A nanobody against D,D-heptose 1,7-bisphosphate phosphatase

Our target is D,D-heptose 1,7-bisphosphate phosphatase, a bacterial enzyme that helps make heptose sugars for the cell surface. The site is a patch of helices and loops that mixes charged, polar and hydrophobic side chains. Every structure and outcome here is computed, and none has been measured.

The target sequence: MMKKTIFLDRDGVISKYYPGDWTKKWKEFSFLPGVKDALEKLTRANYQIVIISNQAGVSKGLFGLKALRKITKRMKEELRKSGGRIKKVYYCPHQDEDNCSGRKPKVGLFKKAEKDLGYINFEQTFFVGDSEIDILAGKNIGTKTILVLTGKIKSKEETKNWQKQLDYVTTDLPSAVEIILNPPSS

The starting nanobody: QVQLVETGGGLVQAGGSLRLSCAASGNTFGLYHMGWYRQAPGKQRELVAAISDSGVTGYADSVQGRFTISRDNAKNAVYLQMNSLTPEDTAVYFCNARLIGVTPYAGAKTYWGQGTQVTVSS

This is the structural model for those sequences.
């Protein structure tokens, strides 16, 4: 049986984005408004929630994989208290210069998710991100794309050079979840 | 850049079997996600079975356990073995190929065959 899957970026979608910096320890992590409830709604609608995130701060030596694992464990624990369940989290710790197949806009982590979780019908799936890199990754793997304005991109006007690659722009993840659960003209 | 040709459709009695084949033209067949869709009269086209470039398979609930998708990369071919057929399986079956974009602006590309009719009589 093909399960319903949703792909999400972490920073600027689920958690606060730090321009020019990274979340390096748990105390620097904070959920964006409404995110816990939004993820609970997706969970109750039987979506497998998969996070795909570039974390170049690791290869830059700013924090280690142990810190990243700890942040991830604490994030998942807090979401579970609210009824949200993350199926899997994938990180690329590399920089652009490392030519990693898993670093967005490349699609290696999406393909790894399919290998781990079973076939994913990407054209019936959404990727929710906060940056051009996310939208390009979604187009490369063939998902529908939703840009939220809670992270790197703050307004629709910032998308003028690539907005044709967007399926939707929404203010935040709660609004994106409404589109996912109630697709237009369906 | 890929052309898909389905064969193997026809008329079969309920409880019978058919094997559909999809021949793909072009290079790089091993990079394609392949699938079979079907469309009955008056209904929307629906995914029946799919197989990724790495061999991961998926099936619609209505065919799980009765249909098997496979691929042969050496022959550029995808197959659908359909067993225990019922009149509800009557449809035009379409082969589908999806090439994932490898550059930031290429995007994914989808190709369709012309379809082959499967008719299951009671």
């Amino acid at each position: 049986m093909m399960k319903k899957t949703i792909f999400l970026d972490r920073d600027g979608v689920i958690s606060k984005y730090y321009p020019g910096d990274w979340t390096k320890k748990w105390k620097e992590f904070s959920f964006l408004p409404g995110v816990k409830d939004a993820l609970e709604k997706l969970t109750r609608a039987n979506y497998q929630i998969v996070i795909i995130s570039n974390q170049a701060g690791v290869s830059k030596g700013l924090f280690g994989l142990k810190a990243l694992r700890k942040i991830t464990k604490r994030m998942k624990e807090e979401l579970r208290k609210s009824g949200g369940r993350i199926k899997k989290v994938y990180y690329c710790p590399h920089q652009d210069e490392d030519n990693c197949s898993g670093r967005k806009p490349k699609v290696g982590l999406f393909k790894k998710a399919e290998k781990d979780l079973g076939y994913i019908n990407f054209e019936q799936t959404f990727f929710v991100g906060d940056s051009e890199i996310d939208i390009l990754a979604g187009k490369n793997i063939g998902t529908k794309t939703i840009l939220v304005l809670t992270g790197k991109i703050k307004s629709k006007e910032e998308t003028k050079n690539w907005q044709k690659q967007l399926d939707y722009v929404t203010t935040d993840l709660p609004s994106a979840v409404e589109i996912i659960l109630n697709p237009p003209s369906s | 850049q890929v052309q898909l040709v389905e064969t193997g459709g026809g008329l079969v009695q309920a409880g019978g079997s058919l094997r559909l084949s999809c021949a793909a033209s072009g290079n790089t067949f091993g990079l394609y996600h392949m699938g079979w869709y079907r469309q009955a009269p008056g209904k929307q086209r629906e995914l029946v079975a799919a197989i990724s470039d790495s061999g991961v398979t998926g099936y619609a609930d209505s065919v799980q356990g009765r249909f098997t998708i496979s691929r042969d990369n050496a022959k550029n071919a995808v197959y659908l073995q359909m067993n225990s057929l019922t009149p509800e399986d009557t449809a035009v079956y379409f082969c589908n190929a999806r090439l994932i974009g490898v550059t930031p602006y290429a995007g994914a590309k989808t190709y369709w065959g012309q379809g082959t009719q499967v008719t299951v009589s009671s």

Numbering runs sequentially along each chain, without an antibody scheme. At the outset, the binder's CDR1 reaches target E114, CDR2 gathers around target Y119 and pairs its D53 with target K111, and CDR3 meets target E123 and the region around N140. Each step mutates the parent, meaning the best binder so far.

Step 1. We begin with I100T and P104S, and the design ranks far worse. In the parent's CDR3, I100 rests against target I141, while P104 only grazes the surface. The variant cannot be placed reliably on the target. Threonine may be too small and polar to replace isoleucine, but losing proline could also loosen the loop.

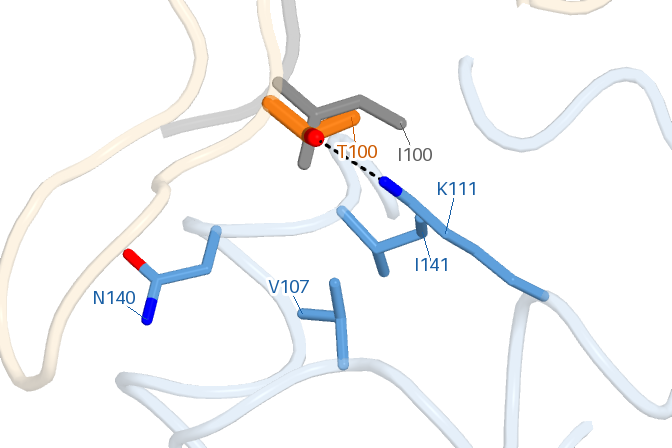
I100T near target V107, K111, N140 and I141, with the old side chain in gray, the new one in orange and target residues in blue. Dashes in these pictures mark polar contacts in a single prediction; the description keeps to bonds found in a majority of the models.

Step 2. A50N with Y59F is predicted to be strongly deleterious. Both sit in CDR2, where A50 lies against target Y119 and Y59 brushes target M1 and M2. No convincing binding arrangement emerges. Perhaps a polar amide fits poorly where a methyl group met the ring, although we cannot separate the two mutations.

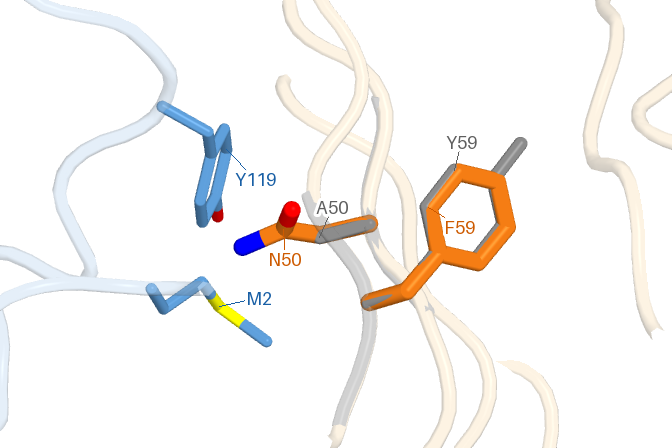
A50N and Y59F laid onto the parent's pose, beside target M2 and Y119.

Step 3. With Y59W and G101T, the nanobody is predicted to bind more weakly. Tryptophan remains as peripheral as tyrosine was. In CDR3, however, G101 shares a backbone-to-backbone hydrogen bond with target N140, which threonine loses, possibly because it restricts the loop's shape. Binder Y37 also loses its hydrogen bond to target E123, while binder Y105 gains contact with target Q165.

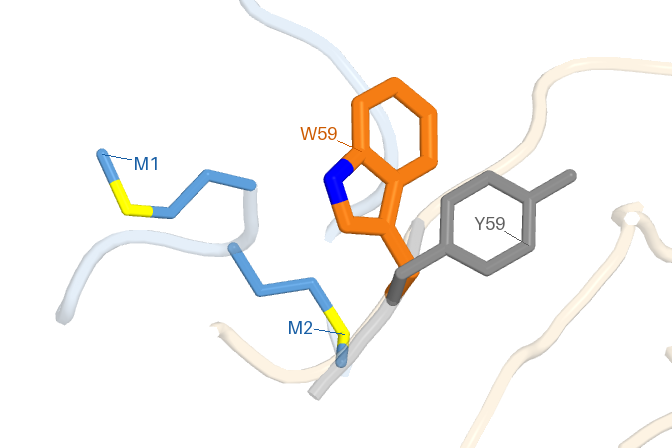
Y59W beside target M1 and M2.

Step 4. Pairing I100T with Y105S is expected to reduce affinity sharply. These CDR3 residues cover target I141 and L136, respectively, and the variant has no dependable pose. Small hydroxyl-bearing side chains probably make poor partners for that hydrophobic surface.

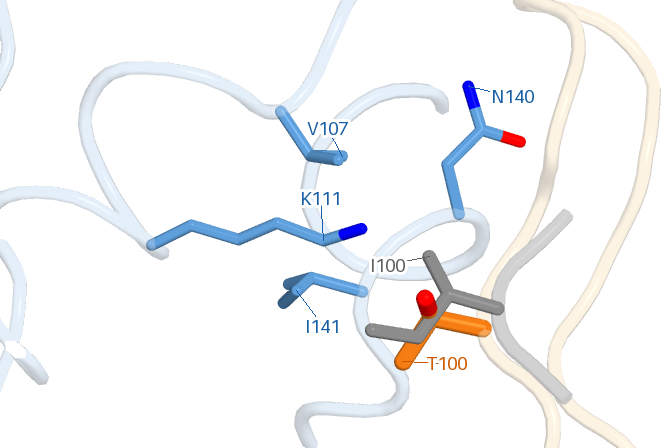
I100T among target V107, K111, N140 and I141.

Step 5. Next come R98K and G101Y, and the modelled interface deteriorates badly. The parent's R98, in CDR3, forms a salt bridge with target E123 and a hydrogen bond to the backbone of target G142. Lysine keeps the charge with fewer hydrogen-bond donors, and tyrosine may disturb the backbone pairing at target N140. The new pose is too uncertain to check either idea.

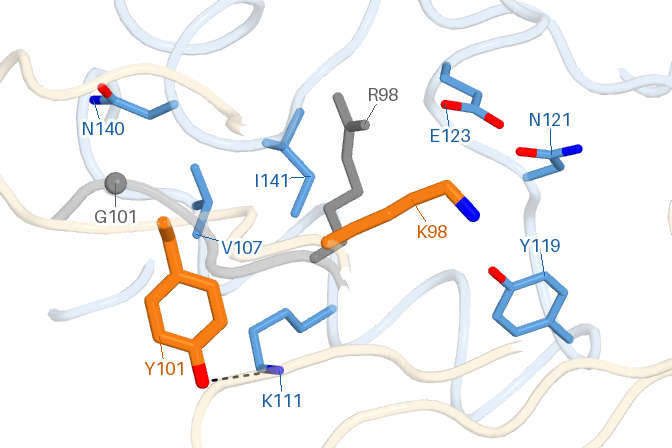
R98K and G101Y with target residues including E123, N140 and I141.

Step 6. G58P together with Y59R ranks far worse. The original CDR2 residues make only glancing contact near target M2, so lost contacts hardly explain why the variant lacks a credible pose. Proline might distort the binder's backbone here.

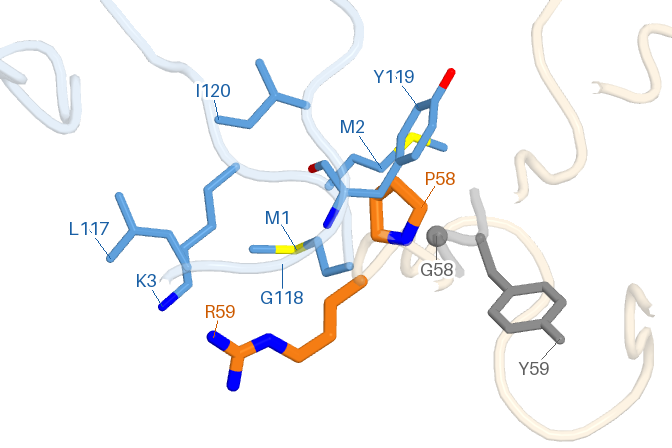
G58P and Y59R overlaid on the parent's pose, near target M1, M2, K3 and Y119.

Step 7. H33R and G58L are expected to enhance affinity greatly. In CDR1, histidine's hydrogen bond to target E114 becomes an arginine salt bridge. The longer side chain also lies against target Y119 and F122 and donates a hydrogen bond to the backbone of target I120. In CDR2, leucine settles against target M2 and Y119, which glycine scarcely reached, though framework D61 loses contact with target M1. Charge pairing and hydrophobic packing plausibly both contribute. We carry both mutations forward in the new parent.

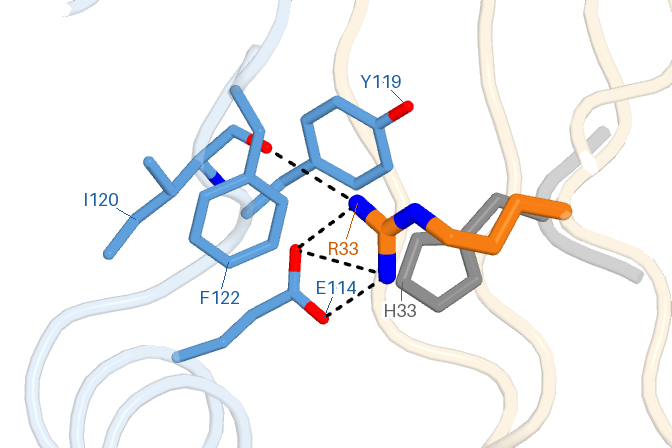
H33R with target E114, Y119, I120 and F122.

Step 8. Adding V56A and A106S to this parent is predicted to be deleterious. In CDR2, V56 spans target G118 and Y119, whereas alanine reaches only Y119. CDR3 position 106 skims target N140 before and after. The lost packing is therefore the likelier cause.

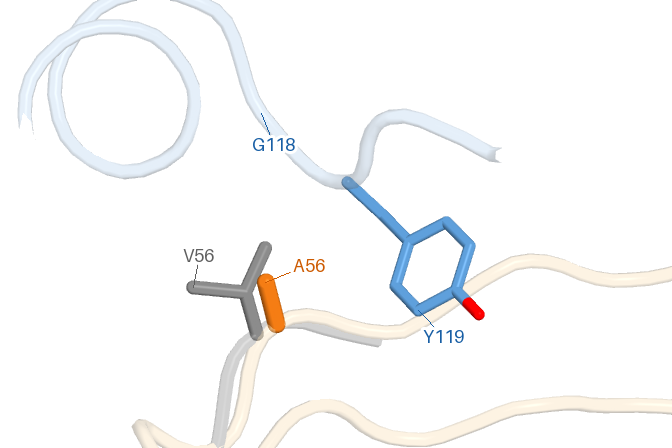
V56A beside target G118 and Y119.

Step 9. The R33N, A108L variant is predicted to bind far more weakly. Asparagine is neutral and probably too short to reproduce arginine's network around target E114. In CDR3, A108 pairs its backbone with that of target K139, an approach that leucine might crowd. We have no trustworthy pose to distinguish these explanations.

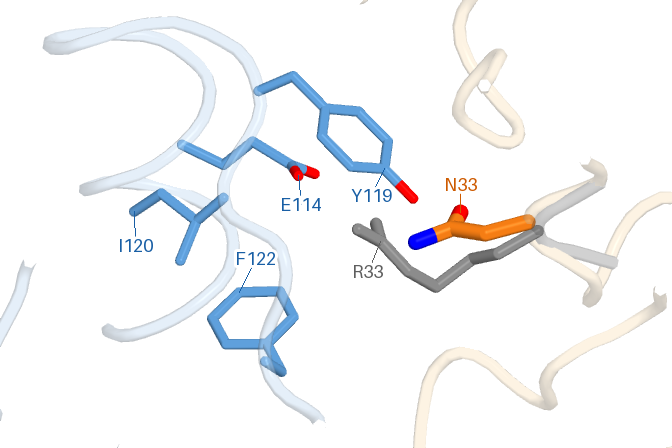
R33N superimposed on the parent's pose, with target E114, Y119, I120 and F122.

Step 10. With S52Q and L58I, the design ranks far worse. Both original CDR2 residues lean on target Y119, and the variant finds no secure placement. Glutamine adds length and isoleucine branches closer to the backbone, so either could spoil the fit around that ring.

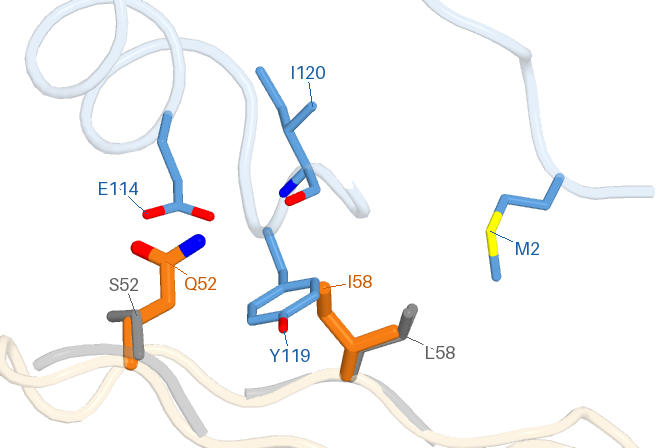
L58I and S52Q laid onto the parent's pose, near target M2, E114, Y119 and I120.

Step 11. R98K, now alongside G107Q, is expected to reduce affinity. Lysine preserves both the packing and the salt bridge at target E123. Farther along CDR3, this parent's G107 makes a backbone hydrogen bond to target N140, while glutamine merely brushes target K139. Binder Y105 also loses a hydrogen bond to target E132. That suggests a disturbed loop, without proving lysine harmless.

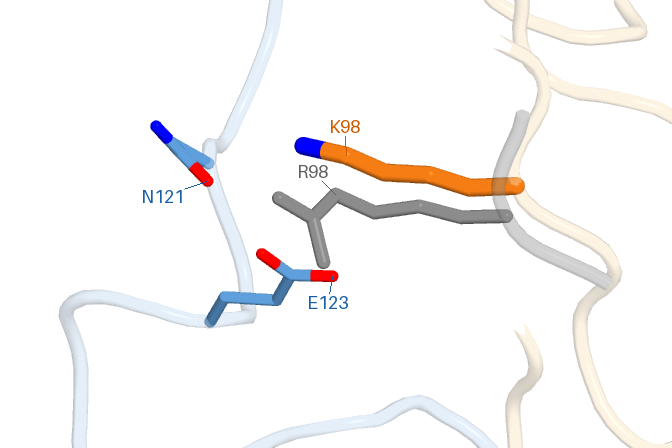
R98K beside target N121 and E123.

Step 12. When we introduce R33K and L58A, the modelled interface deteriorates. Lysine retains arginine's interactions with target E114, Y119 and I120, but gives up F122. Alanine still meets target M2 and Y119, with less hydrophobic surface to offer. It seems that side-chain size and shape matter at one or both positions, even with the charge preserved.

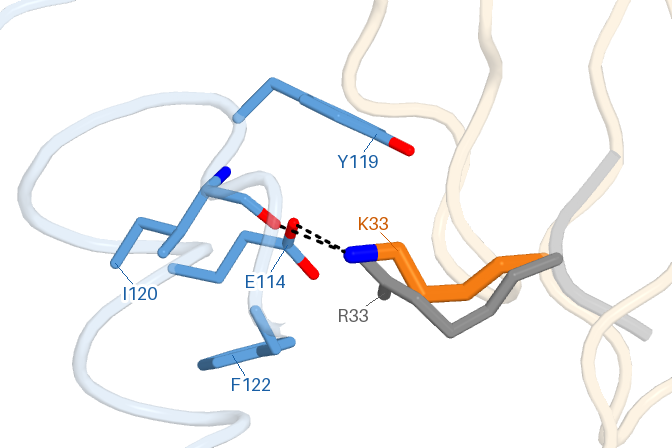
R33K among target E114, Y119, I120 and F122.

Step 13. I51W plus G101Y is predicted to be highly deleterious. CDR2 position 51 hardly touches target Y119 in either form, though tryptophan could strain the nanobody's own packing. Tyrosine at 101 loses the backbone bond to target N140, as threonine did, again suggesting a preference for glycine. A hydrogen bond regained between binder R98 and target G142 does not compensate.

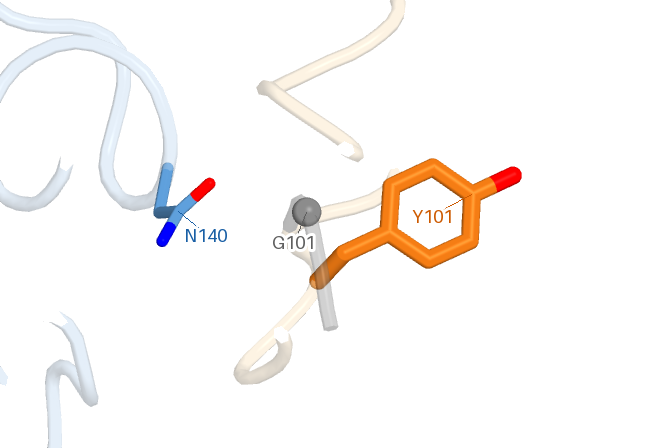
G101Y next to target N140.

Step 14. Much weaker binding is predicted for S52Y with L58M. We are back at two residues that flank target Y119, and again the complex is poorly defined. Both larger replacements for serine have accompanied steep losses, which could mean limited room, but L58 changed each time too.

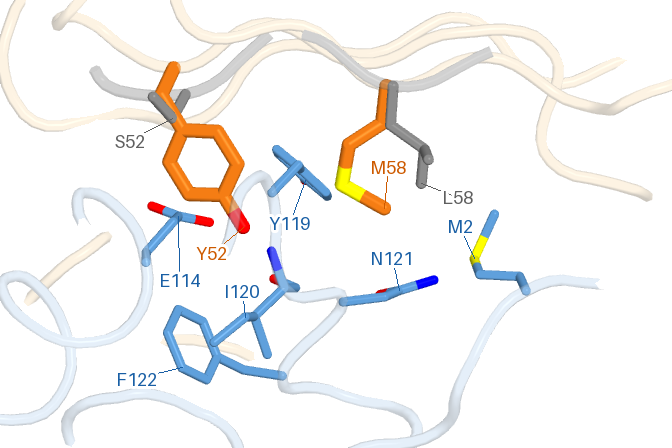
L58M and S52Y overlaid on the parent's pose, with target residues including M2, E114, Y119 and F122.

Step 15. The combination of R33V and P104L ranks far worse. Valine cannot form a salt bridge with target E114. Meanwhile, this parent's P104 nestles against target P105 and hydrogen-bonds through its backbone to target N140, a geometry that leucine may not hold. The variant's own contacts cannot be assigned with confidence.

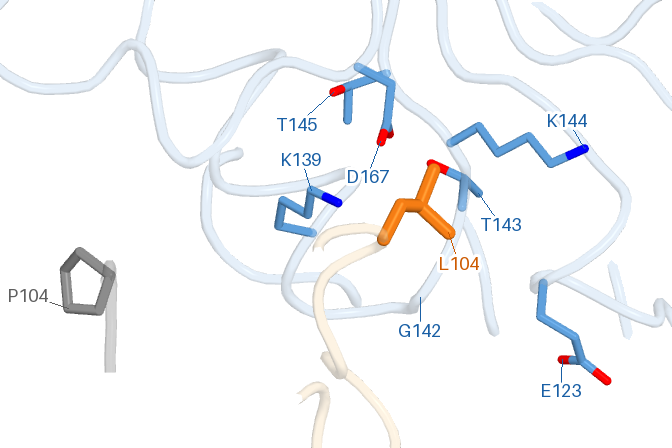
P104L with target residues including E123, K139, G142 and K144.

Step 16. A50V and G107N are expected to reduce affinity substantially. Valine keeps the contact with target Y119, and binder R33 gains a hydrogen bond to that tyrosine. In CDR3, position 107 loses its backbone bond to target N140, A108 its bond to target K139, and Y105 its bond to target E132, although Y105's backbone picks up target N140. The resemblance to G107Q suggests that a side chain at 107 unsettles the loop.

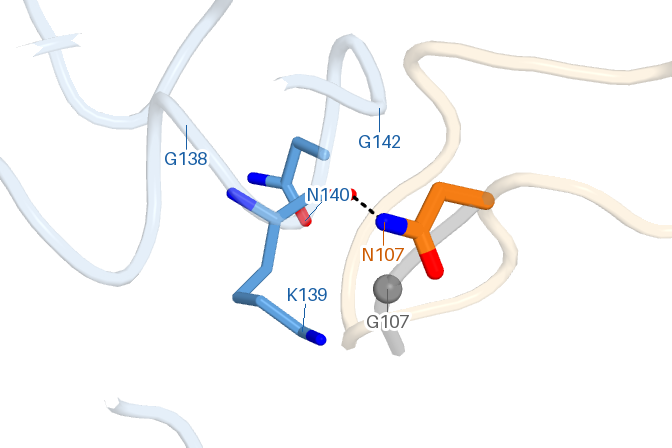
G107N near target G138, K139, N140 and G142.

Step 17. With F29K and A106S, the nanobody is predicted to bind more tightly. CDR1 position 29 has no consistent target contact in either form, and position 106 still only skims target N140. The gain appears at binder Y32, which now lies against target K111 and F122 and hydrogen-bonds to target E114. In exchange, binder R33 leaves target F122, and binder A50 and S52 leave target Y119. F29K may reshape CDR1, but neither mutation is tested alone. Both are kept.

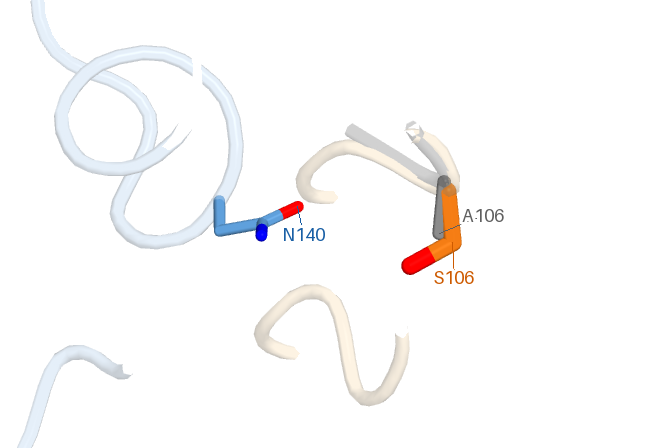
A106S beside target N140.

Our best design thus carries F29K, H33R, G58L and A106S. It ranks far better than the start, and its interface is predicted with confidence.

Its sequence: QVQLVETGGGLVQAGGSLRLSCAASGNTKGLYRMGWYRQAPGKQRELVAAISDSGVTLYADSVQGRFTISRDNAKNAVYLQMNSLTPEDTAVYFCNARLIGVTPYSGAKTYWGQGTQVTVSS

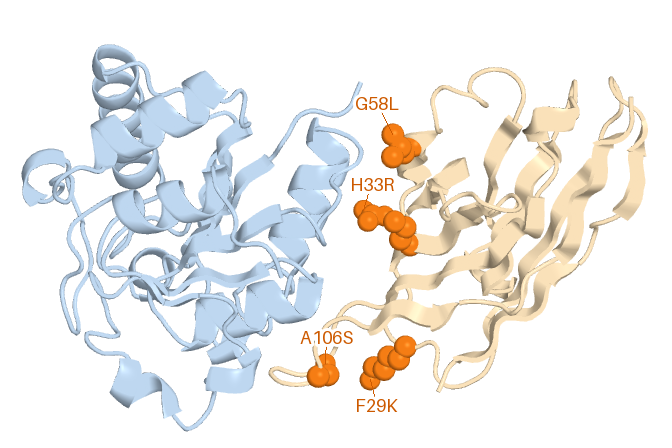
The final complex, with the target in pale blue, the binder in pale orange and side chains that differ from the start as orange spheres.

So what does this target want? Because mutations came in pairs, preferences at single positions remain inferences. The predictions favor complementary charges: binder R33 for target E114, a positive residue such as R98 for target E123, and D53, never varied, for target K111. They also favor an aromatic Y32 beside target F122, and hydrophobic V56 and L58 around target Y119.

In CDR3, they favor hydrophobic bulk at I100 and Y105, which finish against target V107 and L136, and a loop whose backbone can hydrogen-bond to target K139 and N140. That argues for keeping G101, P104, G107 and A108. On these predictions, we should avoid adding side chains to those glycines, enlarging binder positions 50 and 52, trimming the hydrophobic contacts, or removing the positive charge at binder position 33.